Target, a DUF493 domain-containing protein from Planctomycetaceae: MKNHLPPQDLLEATHDFPCPYTFKIIGLANESFIQDVVSAVRKGMQFDFDPPYESRESSGGKHIALTFEPVAENSTQVLSVYSEIQTIEGVILLL

Starting antibody Fv: VH: EVQLVQSGAEVKKPGASVKVSCKASGYDFLIYAMHWVRQAPGQGLEWIGGILPVIGIPKYRQKFQGRVTMTADTSTSTVYMELSSLRSEDTAVYYCARAVVVVGLGIFASPFDVWGQGTLVTVSS VL: DVQVTQSPSSLSASVGDRVTITCRSSQSLRLSPPKELLSWYLHKPGKAPQLLIYEVSNRASGVPDRFSGSGSGTDFTLTISSLQPEDFATYYCMQTASAPPTFGQGTKVEIK

This is the structural model for those sequences.
């Protein structure tokens, strides 16, 4: 999963920060995974609050997709969130 | 070796449905997108829709919305495409094709690197 | 939907000829990522399509050096430097820069 993160210069060339940035994370459908991802996004964004998100379970119920769209101040903040998410064992795919 | 093997040819009457299967092997089925593309006689290639098997929720081209259903069976590494209310203009070869998913690009942004052999669906009265 | 239009619709050529096919999109394929998401496929009757070129100019695994791609923005080109007997086929470009994916109408390369 680590091998496909966007490089910083790509983020800067393709975004006019500050801007909304979409994080989409897929993993096992359980509350622990959800809480870990919410915590990772909160920590990487340096928020005082749990970021809002949307969730969508797989058709078979085994997996869940979490979507966050926080306002990112700069590319370093985006990469910090990815770094936190990559520490989560339950992550299957980043979109 | 990466392979996509599709079910055999079908002959259907107008108003019927058809369900075509695409069995994947040789790669991690859950994390590659699977697309369906068709070619009617004398026509070019037309994208129908795609699915990301790990989530199992598909996206369809608008003209097929309401008539097409795509599903993934992760236990058999098989994707299905069902097209209902068939018309003669649905006569085509139907292909499945896979694509890698790249972070930040969306699930439908990558090229189709491996294709199934195609399934001829003939709709005739 | 982003339209992609190929030119010519068909051509006749001999083995050894240099062949050039163009693909023009209705809007720039240069998106948020700097990559231009334009790919080329070869299709023979009775066979599955085959990926030749992705991201404008990268050859897919196993594709011979005689195939090359170039272009940017709205204008893209597939070049076959020395046509071989196995290259007589229909060629398609496809954009994936904007959903839904769309194909060009195809260019049929026929033996002269």
């Amino acid at each position: 999963m680590k091998n496909h993160l966007p490089p910083q210069d790509l983020l800067e060339a393709t975004h006019d920060f500050p801007c909304p940035y979409t994080f989409k994370i897929i993993g096992l459908a359980n509350e622990s995974f959800i809480q870990d991802v919410v915590s990772a996004v909160r920590k990487g964004m340096q928020f005082d609050f749990d970021p809002p998100y949307e969730s969508r379970e797989s058709s078979g119920g085994k997996h869940i997709a979490l979507t966050f769209e926080p306002v990112a101040e700069n590319s370093t903040q985006v990469l910090s969130v990815y770094s936190e998410i990559q520490t989560i064992e339950g992550v299957i795919l980043l979109l | 070796e990466v392979q996509l093997v599709q079910s055999g040819a079908e002959v259907k009457k107008p108003g019927a449905s058809v369900k075509v299967s695409c069995k994947a092997s040789g790669y991690d089925f859950l994390i590659y997108a699977m697309h369906w593309v068709r070619q009617a006689p004398g026509q070019g290639l037309e994208w129908i829709g795609g699915i990301l098997p790990v989530i199992g929720i598909p996206k369809y081209r608008q003209k097929f919305q309401g008539r097409v259903t795509m599903t993934a069976d992760t236990s058999t590494s098989t994707v299905y495409m069902e097209l209902s209310s068939l018309r003669s203009e649905d006569t085509a070869v139907y292909y499945c094709a896979r694509a890698v998913v790249v972070v930040g690009l969306g699930i439908f942004a990558s090229p189709f690197d491996v294709w199934g052999q195609g399934t001829l669906v003939t709709v005739s009265s | 939907d982003v339209q992609v239009t190929q030119s010519p619709s068909s051509l006749s050529a001999s083995v050894g000829d240099r062949v050039t096919i163009t693909c023009r999109s209705s809007q720039s394929l240069r998106l948020s990522p700097p990559k231009e998401l334009l790919s080329w496929y070869l299709h023979k009757p009775g066979k599955a399509p085959q990926l030749l070129i992705y991201e404008v100019s990268n050859r897919a695994s196993g594709v011979p050096d005689r195939f090359s791609g170039s272009g940017s923005g709205t204008d893209f080109t597939l070049t076959i430097s020395s046509l071989q007997p196995e290259d007589f086929a229909t060629y398609y470009c496809m954009q994936t820069a904007s959903a839904p994916p769309t194909f060009g109408q195809g260019t049929k390369v026929e033996i002269k």

The site centres on target strands bearing I26, H63, A65, I92 and L93, together with the terminal L95. Around them lie the target's polar K24, R56 and S59, its N-terminal segment, and Y82 on a helix. At the start, CDR-H2 lies across the strands with CDR-H1 alongside, while CDR-H3 reaches target P6, Y82 and the C-terminus.

Antibody residues are marked heavy or light, and numbering is sequential along each chain. All structures and outcomes here are computed predictions, not measurements. Each variant is made from the best design so far, called the working design, and compared with it.

Problem: Is the heavy G56E variant predicted to be a stronger binder than the start, or a weaker one?

Solution: A stronger one. This CDR-H2 glycine only grazes target S59, whereas glutamate hydrogen-bonds to both its backbone and its side chain, plausibly securing that loop. Heavy V101 also gains a backbone hydrogen bond to target N3. The edit is kept.

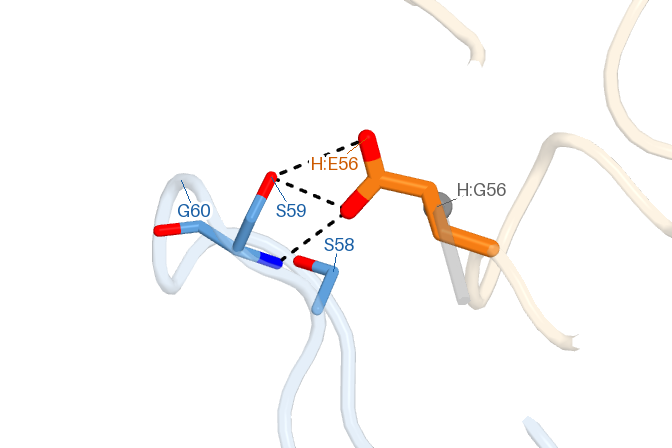
Heavy G56E beside target S58, S59 and G60, with the old residue in gray, the new in orange and the target's residues in blue. Throughout, dashed lines are the polar contacts of just the one model drawn; a bond that most other predictions lack is treated as absent in the text.

Problem: If heavy L52V were built, would it beat the working design?

Solution: Probably not; it is predicted to fall short. Leucine in CDR-H2 rests against target L93 and L95, while valine scarcely reaches L93. The pose shifts, bringing heavy V54 onto target L93, heavy I55 onto target L95, and heavy E56 into a salt bridge with target R56. CDR-H3 loses its hydrogen bonds to target N3 and L95. Leucine's length seems to keep the loops seated, and it stays.

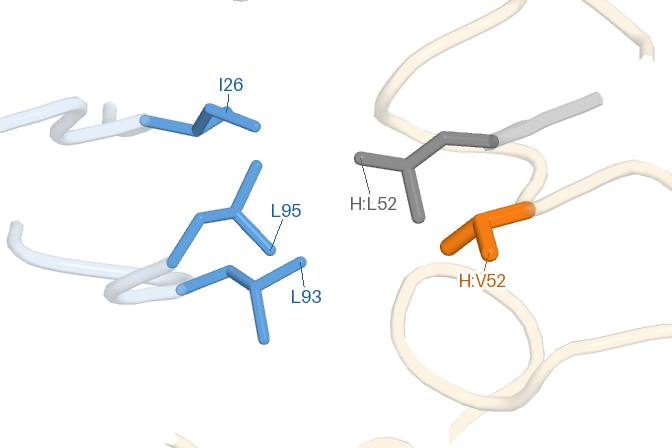
Heavy L52V with target I26, L93 and L95.

Problem: What would you expect heavy L30F/I57V to do to binding?

Solution: Weaken it greatly, by prediction. Heavy L30 in CDR-H1 touches target I92, and heavy I57 in CDR-H2 lies against target R56. The variant cannot be placed reliably, so its contacts offer no explanation and neither edit can be singled out. Both are dropped.

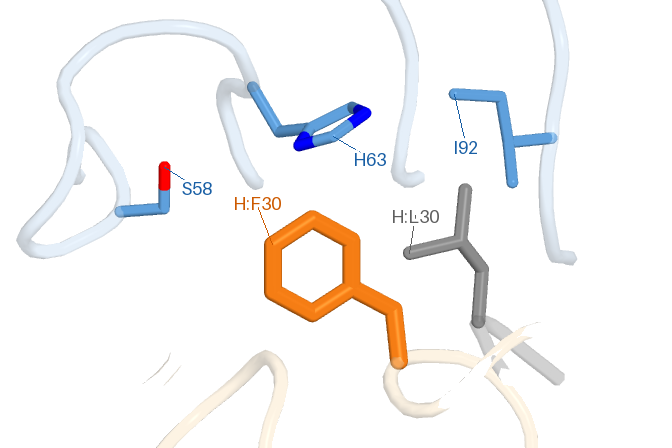
Heavy L30F with target S58, H63 and I92.

Problem: Which better describes heavy I57T, a stronger binder or a weaker one?

Solution: Neither; predicted binding is about equal. Isoleucine's packing against target R56 gives way to a hydrogen bond from threonine to the same residue. The trade appears even, suggesting that this position tolerates polarity. The working design stands.

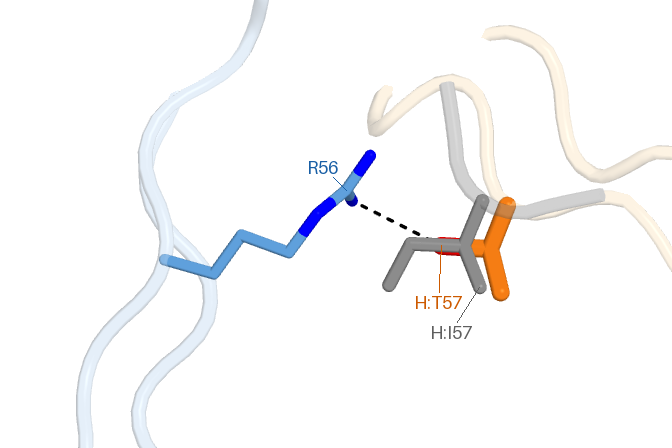
Heavy I57T with target R56.

Problem: Would heavy I55T outdo the working design?

Solution: No, it is predicted to fall far short. This CDR-H2 isoleucine nestles among target I26, E57, S58, H63, I64 and A65. With threonine, no dependable pose emerges. A smaller, more polar side chain probably cannot cover that broad surface, so isoleucine remains.

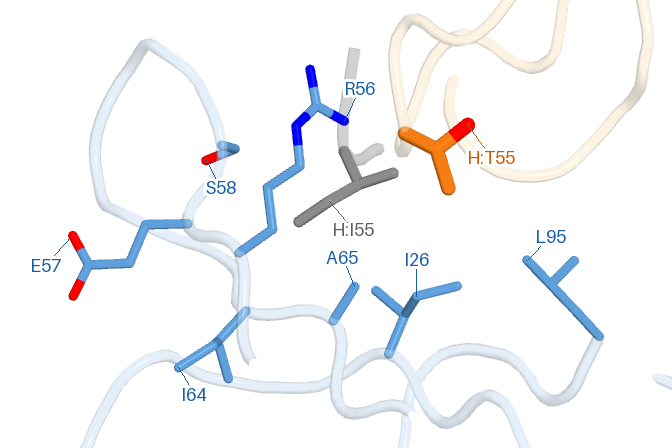
Heavy I55T with target I26, E57, S58, I64 and A65.

Problem: How should heavy L30T/V101T affect binding, if at all?

Solution: It is expected to weaken it. Heavy position 30 leaves target I92 and finds no steady partner. In CDR-H3, heavy V101 had touched target L93 and made a backbone hydrogen bond to target N3; threonine lies against target L95 instead. Either edit could be responsible, and neither is kept.

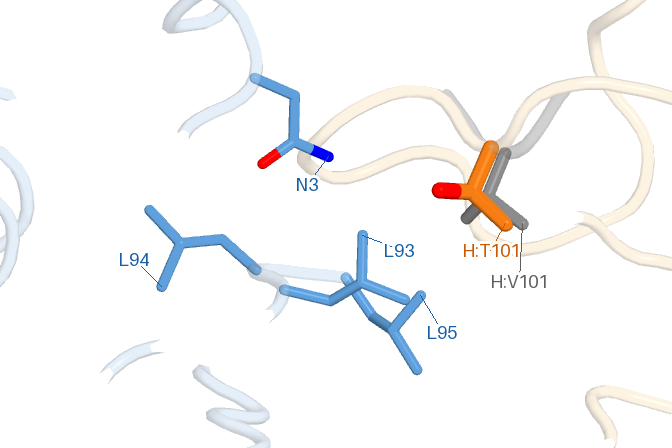
Heavy V101T with target N3, L93, L94 and L95.

Problem: Is heavy I31R/I57E a stronger binder than the working design, or a weaker one?

Solution: Stronger, as modelled. In CDR-H1, heavy position 31 moves from target L93 to I92, where arginine both packs and hydrogen-bonds to the backbone. Heavy position 57 exchanges contact with target R56 for a salt bridge to target K24. Heavy E56 also settles against target S59, although CDR-H3 loses its hydrogen bonds to target N3 and L95. Both new side chains find suitable polar partners, so the credit cannot be divided. Both are carried forward.

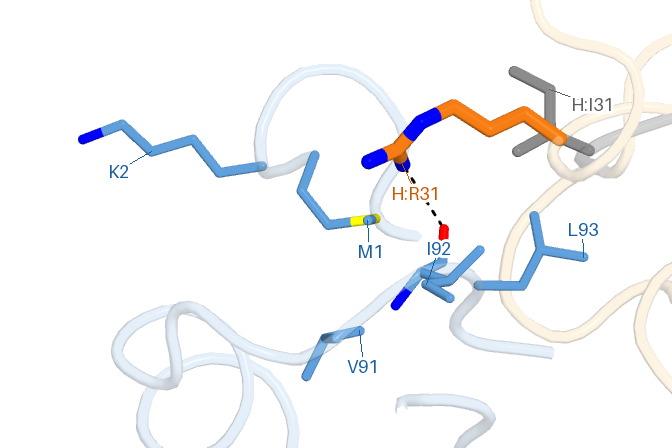
Heavy I31R with target M1, V91, I92 and L93.

Problem: Assuming heavy V103L were made, would it beat the working design?

Solution: Probably not; its predicted binding is weaker. This CDR-H3 valine fits among target H4, L5, P6, Y82 and L94. Leucine loses L5, and packing also lapses between heavy R31 and target I92, heavy E56 and target S59, and heavy V101 and target L95. The extra bulk may unsettle the other loops. Valine stays.

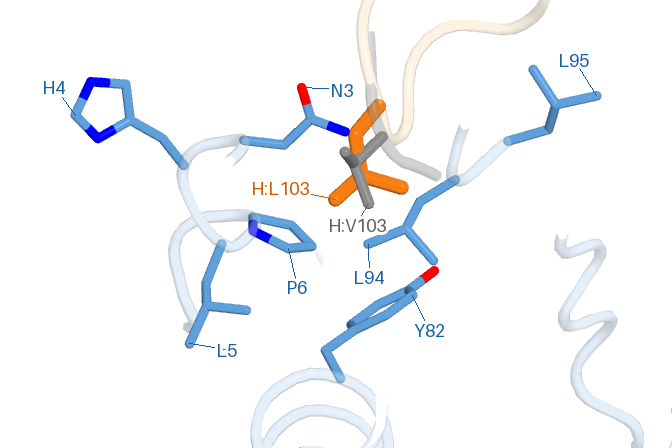
Heavy V103L with target H4, L5, P6, Y82 and L94.

Problem: What is heavy V54T likely to do to binding?

Solution: The prediction is a large loss. Valine in CDR-H2 sits against target I26, H63 and I92, while threonine makes only a backbone hydrogen bond to H63. Heavy R31 and E56 lose packing too. Since the two side chains are similar in shape, the likely cost is a hydroxyl on a largely nonpolar patch. The edit is dropped.

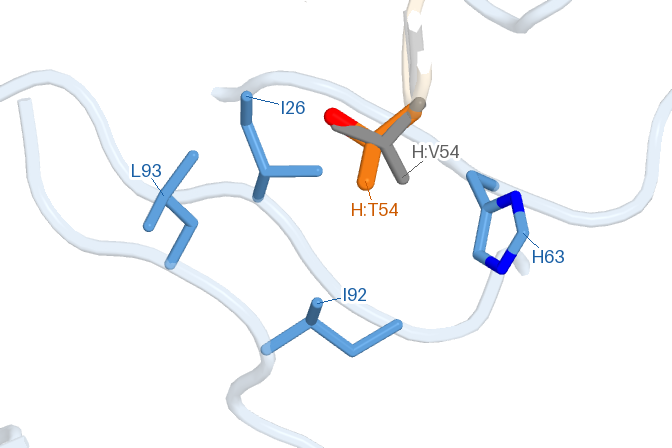
Heavy V54T with target I26, H63, I92 and L93.

Problem: Does heavy E56Q make a stronger binder or a weaker one?

Solution: A much weaker one, by prediction. Glutamate hydrogen-bonds to target S59 and, through its own backbone, to target R56; glutamine merely brushes them. Heavy I55 and V101 lose some packing, and new backbone bonds from CDR-H3 to target H4 and L95 do not compensate. The carboxylate, a stronger acceptor than the amide, seems to suit this loop, and it is retained.

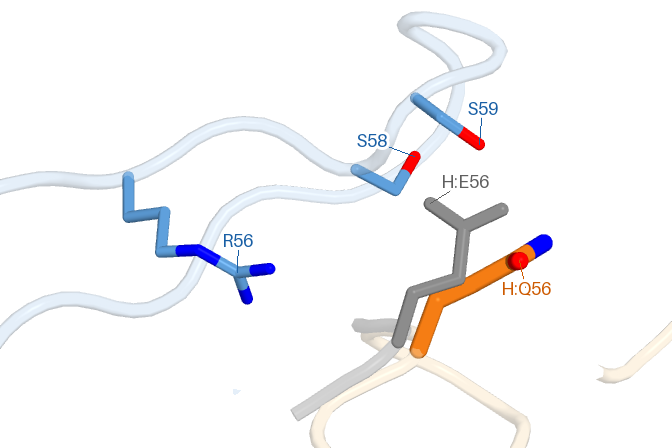
Heavy E56Q with target R56, S58 and S59.

Problem: Would heavy V54N bind better than the working design?

Solution: No, it is expected to be far worse. Valine's contacts with target I26, H63 and I92 give way to a complex too uncertain to interpret. As with threonine, a polar group on this patch is the probable cause. Valine remains.

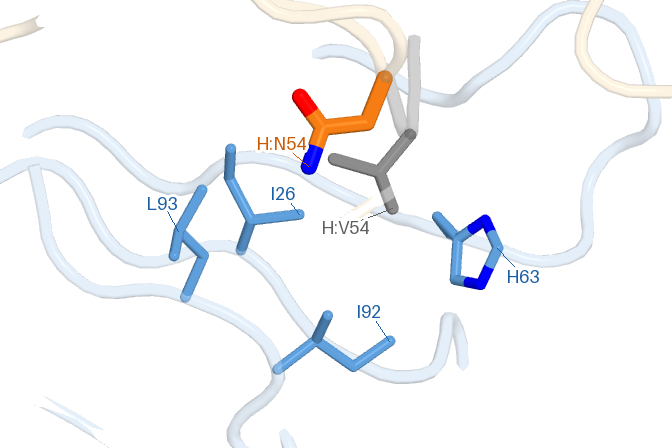
Heavy V54N with target I26, H63, I92 and L93.

Problem: What would you expect from heavy V54I/V103T?

Solution: Little change in predicted binding. Isoleucine preserves the contacts with target I26, H63 and I92. Threonine gives up target H4 and L5 but keeps P6, Y82 and L94, adds L95, and hydrogen-bonds to the L94 backbone. Heavy I55 meanwhile slips off target E57, S58 and H63. The edits may each be neutral or may cancel, and the working design is unchanged.

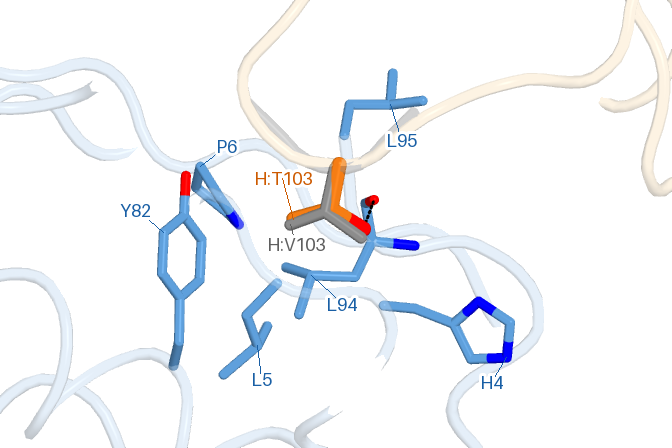
Heavy V103T with target P6, Y82, L94 and L95.

Problem: Stronger or weaker: which describes heavy R31M?

Solution: Far weaker, as computed. Methionine touches target M1, I92 and L93, but its side chain cannot supply arginine's hydrogen bond to the I92 backbone. Heavy V54, I55 and E56 each lose some packing, though CDR-H3 gains backbone bonds to target H4 and L95. Nonpolar contact apparently cannot replace a charged, polar tip here. Arginine stays.

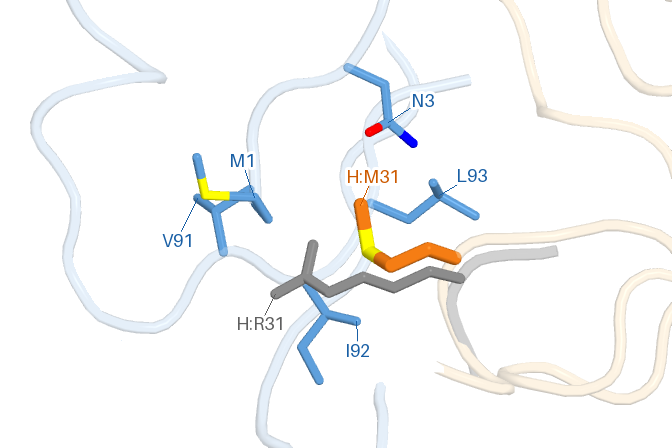
Heavy R31M with target M1, I92 and L93.

Problem: If built, would heavy L52V/V54E surpass the working design?

Solution: It is predicted to fall far short. Heavy L52 covers target L93 and L95, and heavy V54 covers target I26, H63 and I92; the variant has no trustworthy pose. Heavy L52V was already unfavorable alone, and a charge on the nonpolar patch may add to the harm. Neither edit is kept.

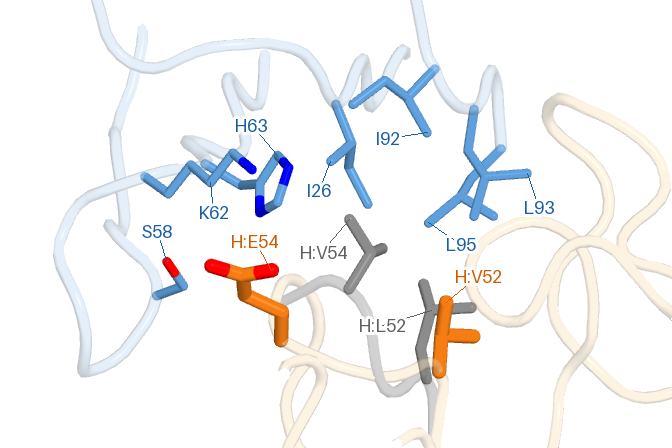
Heavy L52V/V54E laid onto the earlier design's pose, with target I26, H63, I92, L93 and L95.

Problem: How would heavy I55Q change the strength of binding?

Solution: It is expected to weaken it sharply. Isoleucine spans the surface from target I26 to A65 and makes a backbone hydrogen bond to target R56. Glutamine only skims A65. Heavy R31 and V54 also lose their packing against target I92, and heavy E56 its bond to target R56. Together with the threonine result, this suggests a hydrophobic anchor, and isoleucine is retained.

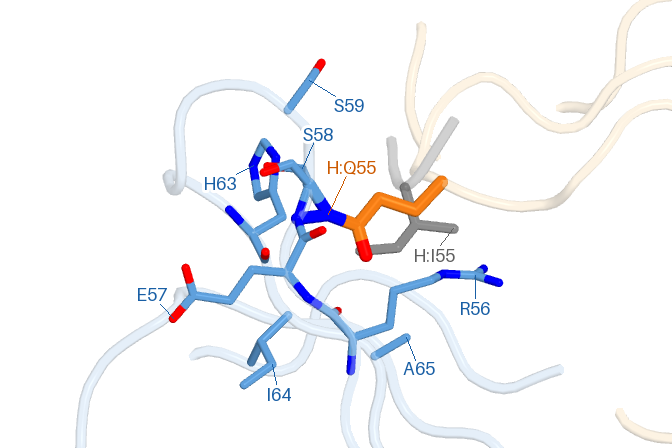
Heavy I55Q with target R56, E57, S58, H63, I64 and A65.

Problem: Is light P34D a stronger binder than the working design, or a weaker one?

Solution: A stronger one, by prediction. This CDR-L1 proline has no steady contact, and aspartate lands near target D9, a like charge that does not explain the gain. The benefit may be indirect: light K35 now lies against target L10, and heavy G104 regains its backbone hydrogen bond with target L95. Perhaps removing proline lets the loop settle differently. The edit is kept.

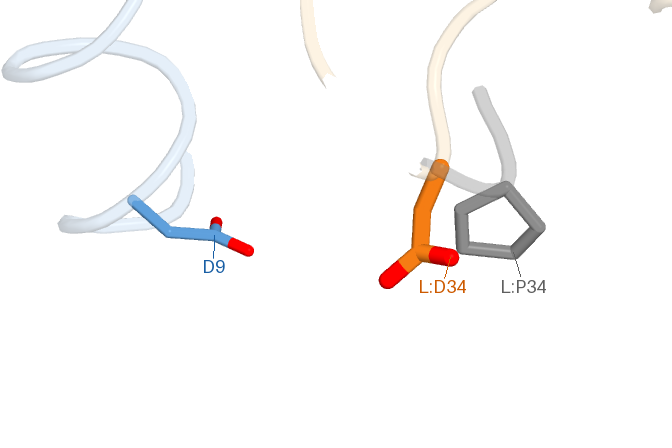
Light P34D with target D9.

Problem: Would heavy R31K beat the working design?

Solution: Probably not; they are predicted to be about even. Arginine lies against target M1 and I92 and hydrogen-bonds to the I92 backbone, whereas lysine only brushes target I92 and L93. Those contacts do not explain the tie. Given the methionine result, positive charge may matter more than the particular bond. Arginine remains.

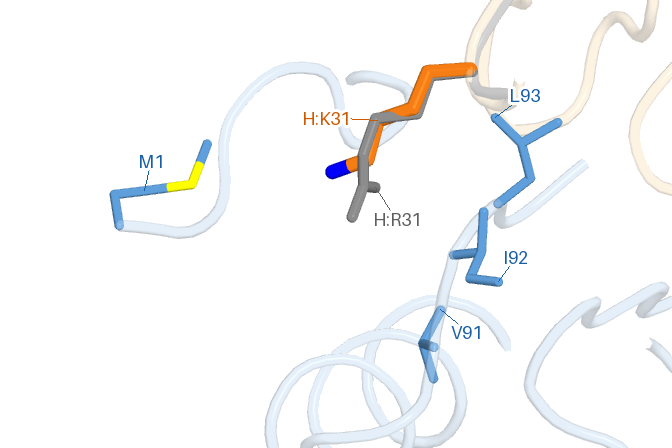
Heavy R31K with target M1, V91, I92 and L93.

The best design overall carries heavy I31R/G56E/I57E and light P34D, and is predicted to bind far better than the start, with a confidently modelled interface.

Final design: VH: EVQLVQSGAEVKKPGASVKVSCKASGYDFLRYAMHWVRQAPGQGLEWIGGILPVIEEPKYRQKFQGRVTMTADTSTSTVYMELSSLRSEDTAVYYCARAVVVVGLGIFASPFDVWGQGTLVTVSS VL: DVQVTQSPSSLSASVGDRVTITCRSSQSLRLSPDKELLSWYLHKPGKAPQLLIYEVSNRASGVPDRFSGSGSGTDFTLTISSLQPEDFATYYCMQTASAPPTFGQGTKVEIK

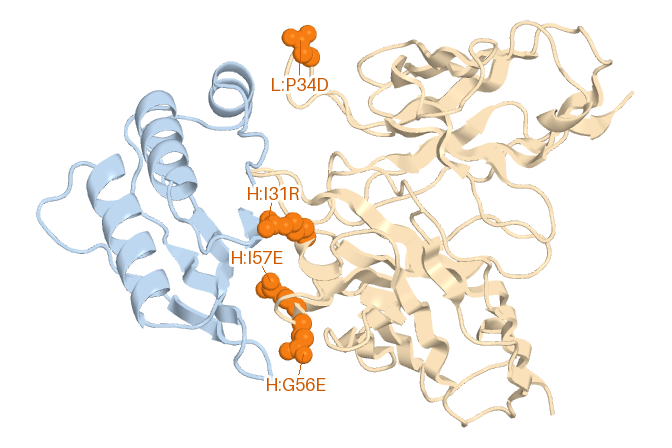
The whole final complex, with the target in pale blue, the binder in pale orange and the side chains that differ from the start as orange spheres.

For this target, the predictions favor a hydrophobic centre in CDR-H2: leucine at heavy 52 reaching target L93 and L95, valine or perhaps isoleucine at heavy 54 against target I26, H63 and I92, and isoleucine at heavy 55 across target I26 and A65 and their neighbours. In CDR-H3, they favor a compact residue at heavy 103 beside target P6, Y82 and L94.

Around that centre, they favor glutamate at heavy 56 for target S59 and a positive side chain at heavy 31 near target I92. Heavy 57 accepts polar residues, and glutamate there pairs with target K24, though its separate contribution is unknown. Aspartate is preferred to proline at light 34, possibly for the loop's shape.

The predictions argue against polar side chains at heavy 54 or 55, shortening heavy 52, enlarging heavy 103, and removing the charge at heavy 31 or 56.